Fitting a helical minibinder to a basic surface of a ribonuclease P protein

The site chosen on the ribonuclease P protein component of a Chloroflexota bacterium posed a mixed chemical problem. Its strands exposed valine and isoleucine side chains, while arginines, lysines and histidines lay among and around them. Covering nonpolar surface is generally favorable, but stripping water from nearby charged groups is costly unless they receive new partners. A binder here had to accommodate both kinds of chemistry at close range.

The target sequence was: MMVAVMQRHLRLHRQEDFHRLRATGRVWRHPFFILSVTSNNLPHNRYGFVTSKQLGSAVTRNRIRRRLREVMSRAHPFLLSGYDLALIARVPVAGQSYQAITVAVHGLLKQAGLWETER

The starting design was an acidic minibinder of 67 residues: EEEEEEEEERRRLEEIAARNPGFSVSWLSAIFDALRFDGEGLTPEEIFEEVEEIIEEMLENEEDEEQ

Here is the predicted structure of the unmutated complex.
Amino acid sequence: MMVAVMQRHLRLHRQEDFHRLRATGRVWRHPFFILSVTSNNLPHNRYGFVTSKQLGSAVTRNRIRRRLREVMSRAHPFLLSGYDLALIARVPVAGQSYQAITVAVHGLLKQAGLWETER
Amino acid sequence: EEEEEEEEERRRLEEIAARNPGFSVSWLSAIFDALRFDGEGLTPEEIFEEVEEIIEEMLENEEDEEQ
């Protein structure tokens, strides 16, 4: 319930919201991914996943998107709220293991300061 | 000579932003720099092609709302 329901309304899909991300967002890089983040005015984060055709076949791109959604669904409860995020997959990510993808995404989230820290 | 390449890259990023008003020059420049920095062996033209494909995919994702 938690992951599936939150993932549907946690999708970044409105044209205006993507415009704001691309106008004001900050960017962090990794060999496998580029992360773009901007604040929103919501009590939750929203996530977008971008896979260009240079990544490979439709099967390959769908697998990458599925893995990214799974990684972010699992990270979601531990992240600071109030941000729109776009993860842009880069060509070298094709063929990487789920664990390598997880490490890369977690590192980007740390660089962006998005992991929740509590006293 | 490097200054000439940077000026041409900026001019081209400005042209891309003008064609895609939802994408700022600063954001596109950050994407370009990210691709160049970690993109071993990519020519500037190959990097611009990837920038254009990222724009296309982001616009397609914005249109992927279920209707």
């Amino acid at each position: 319930m938690m992951v599936a329901v939150m993932q549907r309304h946690l999708r970044l899909h409105r044209q205006e919201d993507f415009h704001r991300l691309r106008a004001t967002g900050r960017v962090w890089r990794h060999p496998f991914f580029i992360l773009s983040v901007t604040s929103n005015n919501l009590p939750h984060n929203r996530y977008g996943f971008v896979t260009s055709k240079q990544l490979g076949s439709a099967v390959t791109r769908n697998r990458i998107r599925r893995r990214l959604r799974e990684v972010m669904s699992r990270a979601h409860p531990f992240l600071l709220s109030g941000y729109d995020l776009a993860l842009i997959a880069r060509v070298p990510v094709a063929g990487q293991s789920y664990q390598a993808i997880t490490v890369a995404v977690h590192g980007l989230l740390k660089q962006a300061g998005l992991w929740e820290t509590e006293r | 000579e490097e200054e000439e390449e940077e000026e041409e890259e900026r001019r081209r990023l400005e042209e891309i932003a003008a064609r895609n008003p939802g994408f700022s020059v600063s954001w596109l420049s950050a994407i370009f720099d990210a691709l160049r920095f970690d993109g071993e062996g990519l020519t500037p033209e190959e990097i611009f092609e990837e920038v254009e494909e990222i724009i296309e995919e982001m616009l397609e994702n914005e249109e992927d709302e279920e209707q």

All structures and binding effects described here were computed, and none was measured. In the starting model, the binder's second helix laid W27, A30, I31 and A34 across the target's strands. The loop before it met target R22, and the third helix reached from target Q54 to target F18. A script chose the substitutions and applied each set to the best sequence so far, called the working design. Residues below belong to the binder unless marked as the target's.

In the presence of G22->E, F23->T and W27->T, predicted binding appeared greatly diminished. G22 and F23 had both engaged target R22, while W27 had rested against target R22, V27 and I88 and hydrogen-bonded to target S36. The variant could not be placed reliably, so its contacts were unknown. Threonine cannot fill the space of an indole ring, which made the loss of W27 a plausible cause, though not an isolated one. The starting sequence remained the working design.

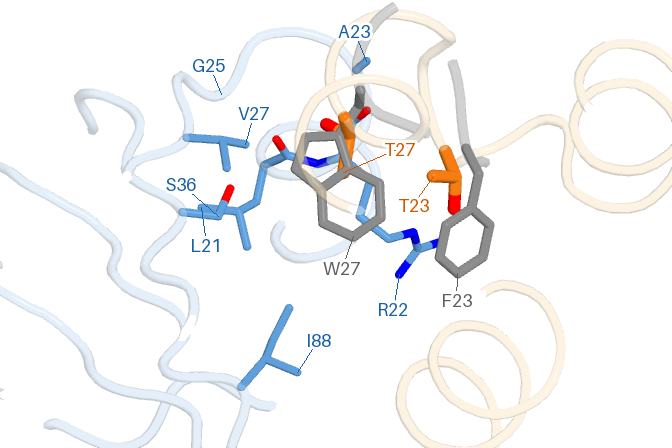
W27->T and F23->T are laid onto the earlier pose near target R22, V27, S36 and I88, with old side chains in gray, new ones in orange and target residues in blue. The close-ups each come from a single predicted structure, whose polar contacts are dashed; the description keeps to bonds found in a majority of the models.

For the W27->A, E50->T and M58->W variant, the computed strength of binding shrank, and the design was discarded. Along with the indole, it removed a glutamate that had hydrogen-bonded to target S52 and Q54, and a flexible methionine fitted among target F18, R22 and V50. Again no dependable pose emerged. A rigid tryptophan on the third helix apparently could not make up for what had been removed.

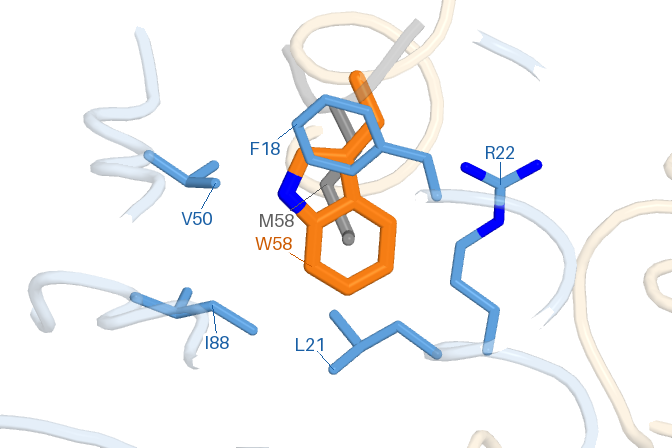
M58->W is laid onto the earlier pose beside target F18, R22, V50 and I88.

The predicted binding call for F37->Y was no appreciable change. Either ring at this second-helix position lay against target R29, as aromatic faces often do with arginine. The added hydroxyl found no partner of its own, and phenylalanine was retained.

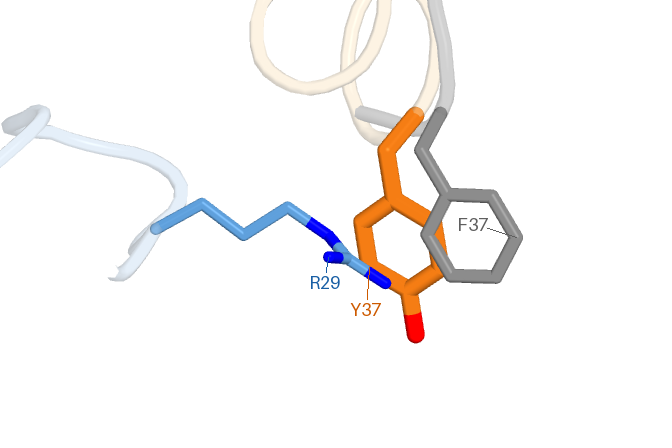
F37->Y is shown with target R29.

Relative to the working design, F23->H, I31->V and A34->N produced a much poorer predicted binder, which was not kept. F23 had leaned on target R22, I31 had covered target V27 and I34, and A34 had sat close against target R29 and I34. With no trustworthy pose for the variant, any explanation was tentative. Shortening one nonpolar side chain and putting an amide beside it may have spoiled the fit over the strands.

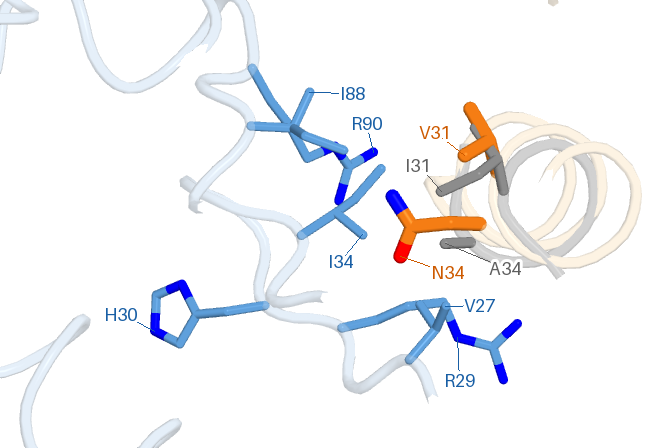
A34->N and I31->V are shown near target V27, R29, I34 and R90.

Incorporating L35->I, E53->D and E62->D was predicted to boost affinity. Residue 35 shifted from target I34 to target R90, and D53 preserved the hydrogen bond to target Q54. The shorter D62 gave up contact with target F18 and a salt bridge to target R22. Elsewhere, the A34 backbone lost its hydrogen bond to target R90, but E50 paired with that arginine and E65 with target R11. The new pairings may have outweighed the losses, although no single substitution could be credited. All three entered the working design.

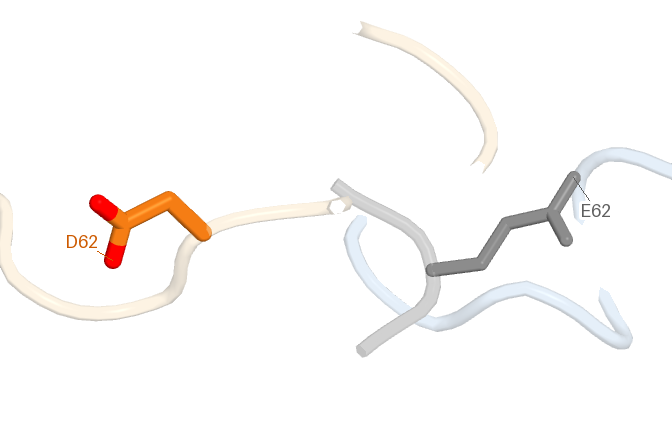
E62->D is shown with the old binder laid onto the new pose and no target residue near enough to draw.

In the presence of G22->W, E49->Q and E60->N, modelled binding appeared essentially unaffected. W22 kept the backbone hydrogen bond to target R22 and spread over target Q15 and H19, while residue 49 still only grazed target Q54. However, N60 lost the salt bridge to target K53, and S24 lost its backbone pairing with target R22. Gains and losses may have cancelled, and the set was not adopted.

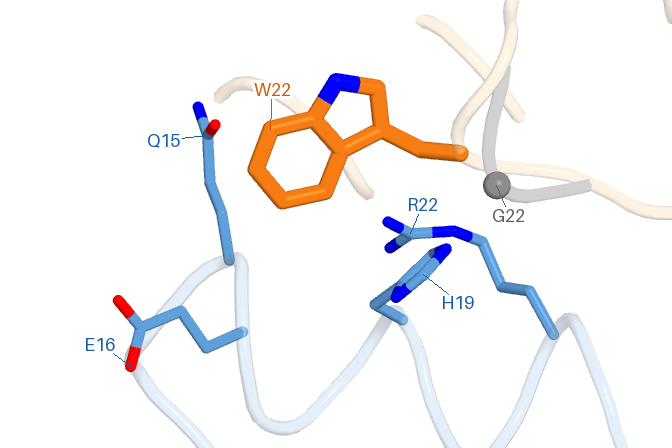
G22->W is shown with target Q15, E16, H19 and R22.

For the F37->Y variant of the updated working design, the predicted strength of binding persisted. Tyrosine again took the place of phenylalanine against target R29, and again was not kept. Salt bridges from E60 to target K53 and from E65 to target R11 disappeared without evident cost, suggesting that these pairs contributed little.

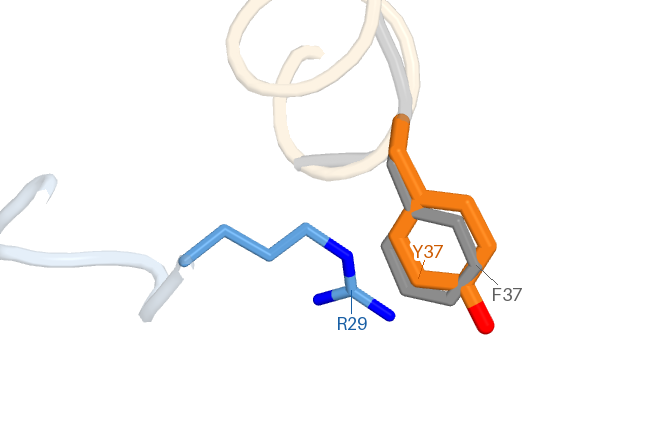
F37->Y is shown beside target R29.

The computed binding call for A34->G, N61->E and E65->G was a loss. E61 settled against target F18 and D38 paired with target R90, but G65 let go of target R11. Without its methyl group, residue 34 no longer fitted snugly against target R29 and I34, and F37 also parted from target R29. Glycine tends to destabilize helices as well, so a looser second helix was one reasonable explanation. The working design was unchanged.

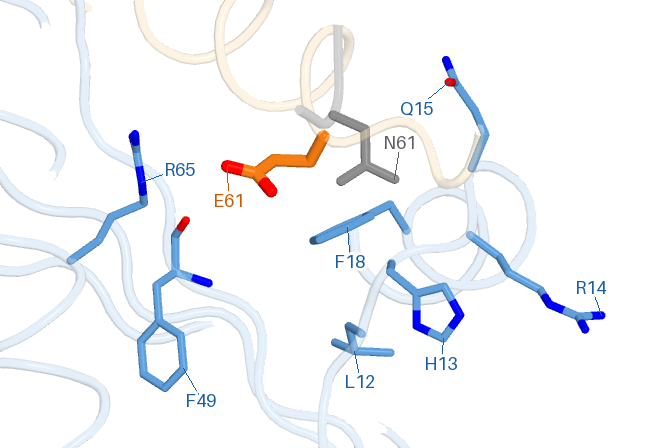
N61->E is shown near target H13, F18, F49 and R65.

Relative to the working design, N61->Q gave a roughly equivalent predicted binder. Asparagine had only brushed target H13 and F18, whereas the longer glutamine reached the backbone of target F49 and formed a hydrogen bond. Such a bond may do little more than repay the cost of removing water from the amide. The substitution was not taken up here.

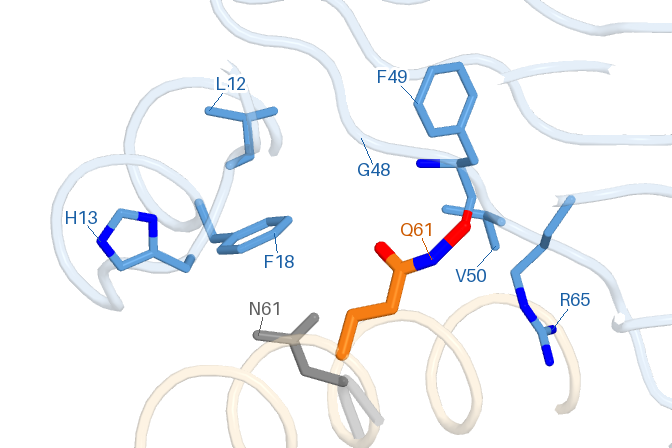
N61->Q is shown near target H13, F18, F49 and V50.

Incorporating I35->V, E57->K and E66->K was expected to reduce affinity, and the design was set aside. On the third helix, E57 had lain along target V50 and T51 and formed a salt bridge with target R65. K57 instead lay along target T51, S52 and K53, with its positive charge close to target R61. V35 exchanged packing against target R90 for a backbone hydrogen bond, and residue 66 had no stable partner before or after. Charge reversal at position 57 seemed the likeliest cause, though it was not tested alone.

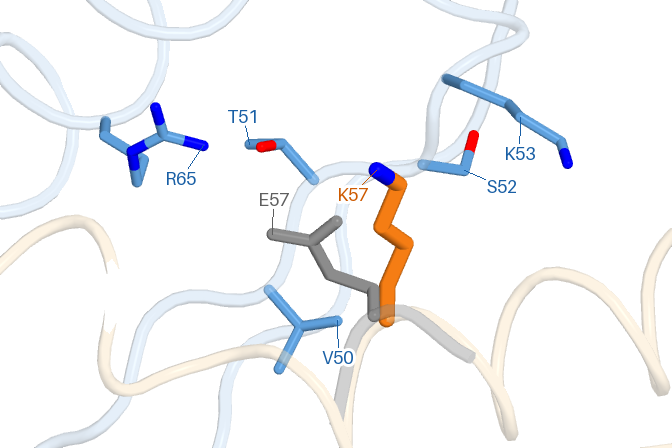
E57->K is shown with target V50, T51, S52, K53 and R65.

In the presence of E65->A, predicted binding appeared about the same, and the working design stood. This substitution in the C-terminal tail removed the salt bridge to target R11. Ion pairs on mobile, solvated segments are often worth little, which would account for the result.

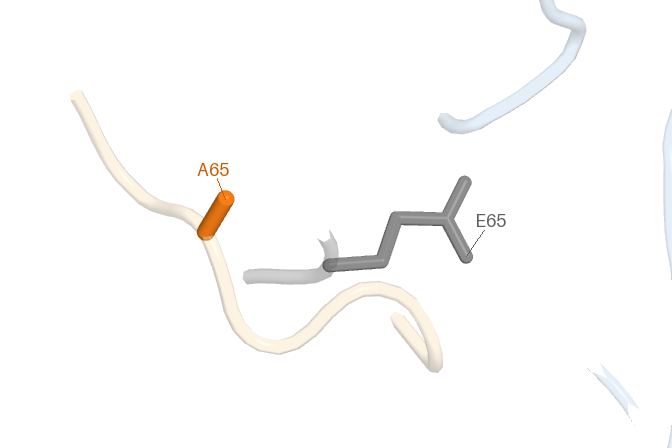
E65->A is shown with the old binder laid onto the new pose and no target residue within drawing distance.

For the L42->V, E49->D and E50->I variant, the modelled strength of binding fell. Positions 42 and 49 had made only glancing contacts, but E50 had both packed against target R90 and paired with its charge. I50 turned to target Q54. Although D38 picked up a salt bridge to target R90, I35 stopped packing there and D53 lost its hydrogen bond to target Q54. The acid at position 50 may have helped organize this region, and it was retained along with L42 and E49.

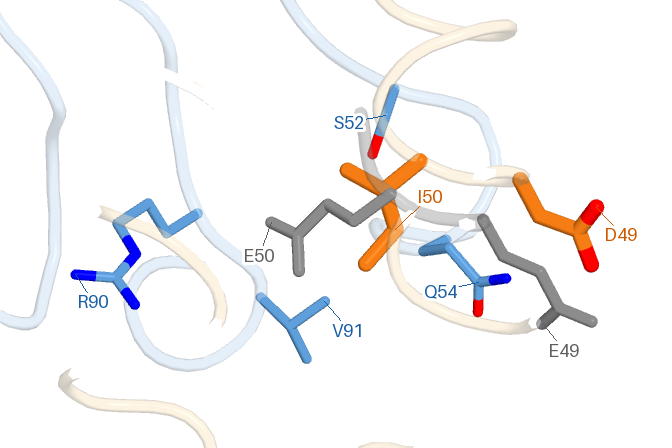
E50->I and E49->D are shown with target S52, Q54, R90 and V91.

The predicted binding call for D64->E was no real change. Neither acid, at the end of the third helix, held a lasting contact with the target, so an extra methylene had little to alter. Aspartate stayed.

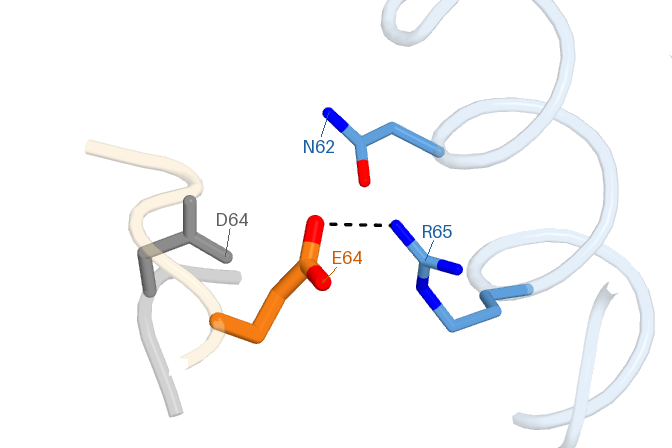
D64->E is shown with target N62 and R65.

Relative to the working design, D53->A, N61->Q and E65->A made a better predicted binder, and all three were carried forward. A53 still rested on target Q54 but no longer hydrogen-bonded to it, and E50 gained contact with the same glutamine. Q61 met target F18 and bonded to the backbone of target F49, while A65 merely skimmed target R11. Because N61->Q and E65->A had each been neutral alone, the gain pointed to D53->A or to the combination. Alanine favors a helix much more than aspartate does, so it may have steadied the third helix.

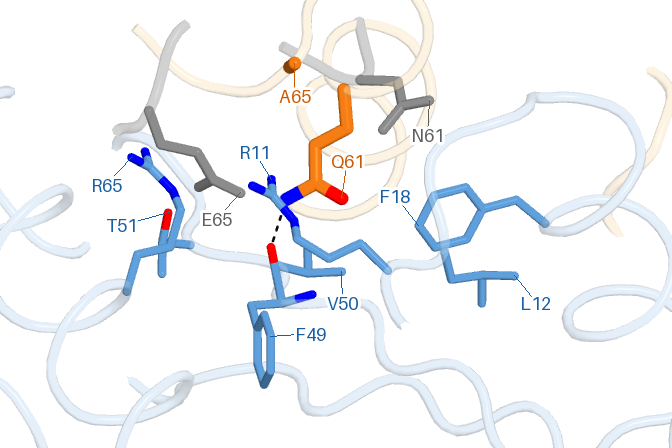
N61->Q and E65->A are shown near target R11, F18, F49 and V50.

Incorporating G22->S was predicted to raise affinity, and serine joined the working design. Glycine had offered only a backbone hydrogen bond to target R22, whereas serine both hydrogen-bonded to that arginine and nestled against target H19. M58 left target F18, but D62 gained hydrogen bonds to target Q15 and H19 and a salt bridge to target R22. As the only substitution, serine could take the credit, perhaps because a small polar side chain let the loop and third helix engage the same target helix together. Tryptophan had also reached target H19, but its design had brought no such change at D62.

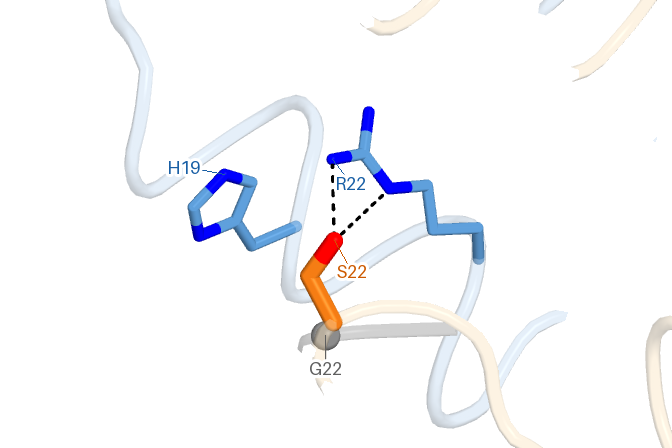
G22->S is shown with target H19 and R22.

In the presence of E49->A, E50->N and E66->K, computed binding appeared diminished, and the set was dropped. By this stage E66 formed a salt bridge with target R8 and backbone hydrogen bonds with target H13 and Q15, whereas K66 only brushed target Q15. N50 hydrogen-bonded to target Q54 but abandoned target R90, as did the side chain of I35. Residue 49 remained marginal. Removing either arginine-bound acid could have explained the decline.

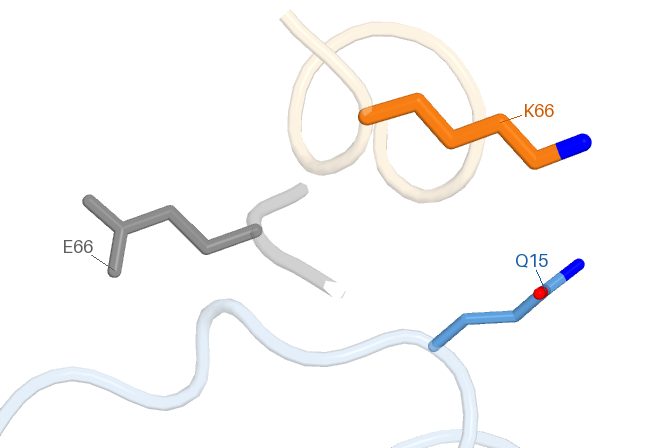
E66->K is shown near target Q15, with the old binder laid onto the new pose.

For the E57->A variant, the predicted strength of binding shrank, so glutamate was kept. It had stretched along target V50, T51 and S52, of which alanine reached only the serine. The C-terminal end also lost some of its hold on target H13 and Q15, and a new salt bridge from E56 to target K53 did not appear to compensate. Together with the earlier lysine design, this suggested that position 57 benefited from both reach and negative charge.

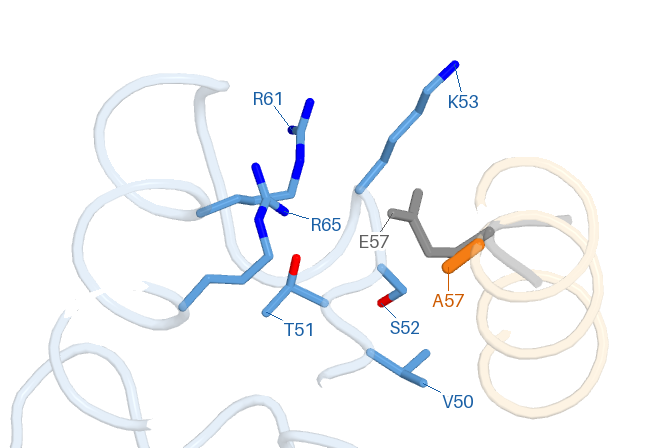
E57->A is shown with target V50, T51, S52, R61 and R65.

The computed binding call for F23->D, A34->I and Q67->S was a large loss, and none was adopted. D23 stayed against target R22 and added a salt bridge, the new isoleucine still met target R29 and I34, and residue 67 remained peripheral. These direct contacts did not explain the outcome. Nearby, however, S22 and S24 lost hydrogen bonds to target R22 and A23, respectively, and W27 shifted away from target S36. Losing the ring at position 23 or adding bulk at position 34 may have displaced the loop and second helix.

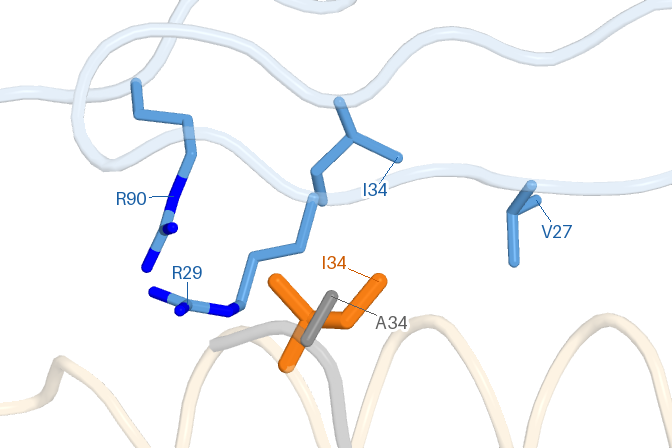
A34->I is shown with target V27, R29, I34 and R90.

The best design overall combined G22->S, L35->I, E53->A (by way of aspartate), N61->Q, E62->D and E65->A, and was predicted to bind far better than the start. Its sequence was: EEEEEEEEERRRLEEIAARNPSFSVSWLSAIFDAIRFDGEGLTPEEIFEEVEAIIEEMLEQDEDAEQ

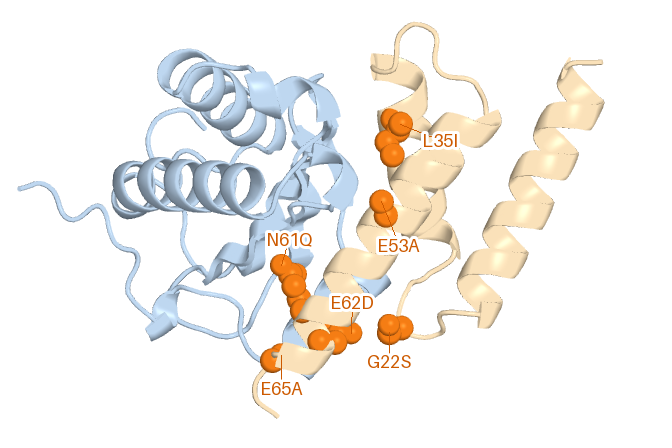
The final complex is shown with the target in pale blue, the binder in pale orange and the side chains that differ from the start as orange spheres.

Taken together, the predictions favored a nonpolar core over the target's strands, with polar and acidic groups around it. The core comprised a large aromatic at W27, aliphatic side chains at I31, I54 and M58, and small alanines at positions 30 and 34, although none of these was tested alone. Target R22 was enclosed by S22, F23, S24, W27, M58 and D62, and target R90 was met by I35 and E50. The clearest single-position evidence supported serine over glycine at 22 and glutamate over alanine at 57. Alanine at 53 and glutamine at 61 were favored as part of a combination, while position 37 accepted either aromatic ring tried and position 64 either acid.

The predictions disfavored designs that shrank W27, made F23 polar, replaced A34 with something smaller or larger, or removed the acids at 50, 57 and 66, though most of that evidence came from grouped substitutions. An added salt bridge or hydrogen bond did not by itself ensure better predicted binding. The favored designs met the target's basic residues while leaving the close fit over its strands intact.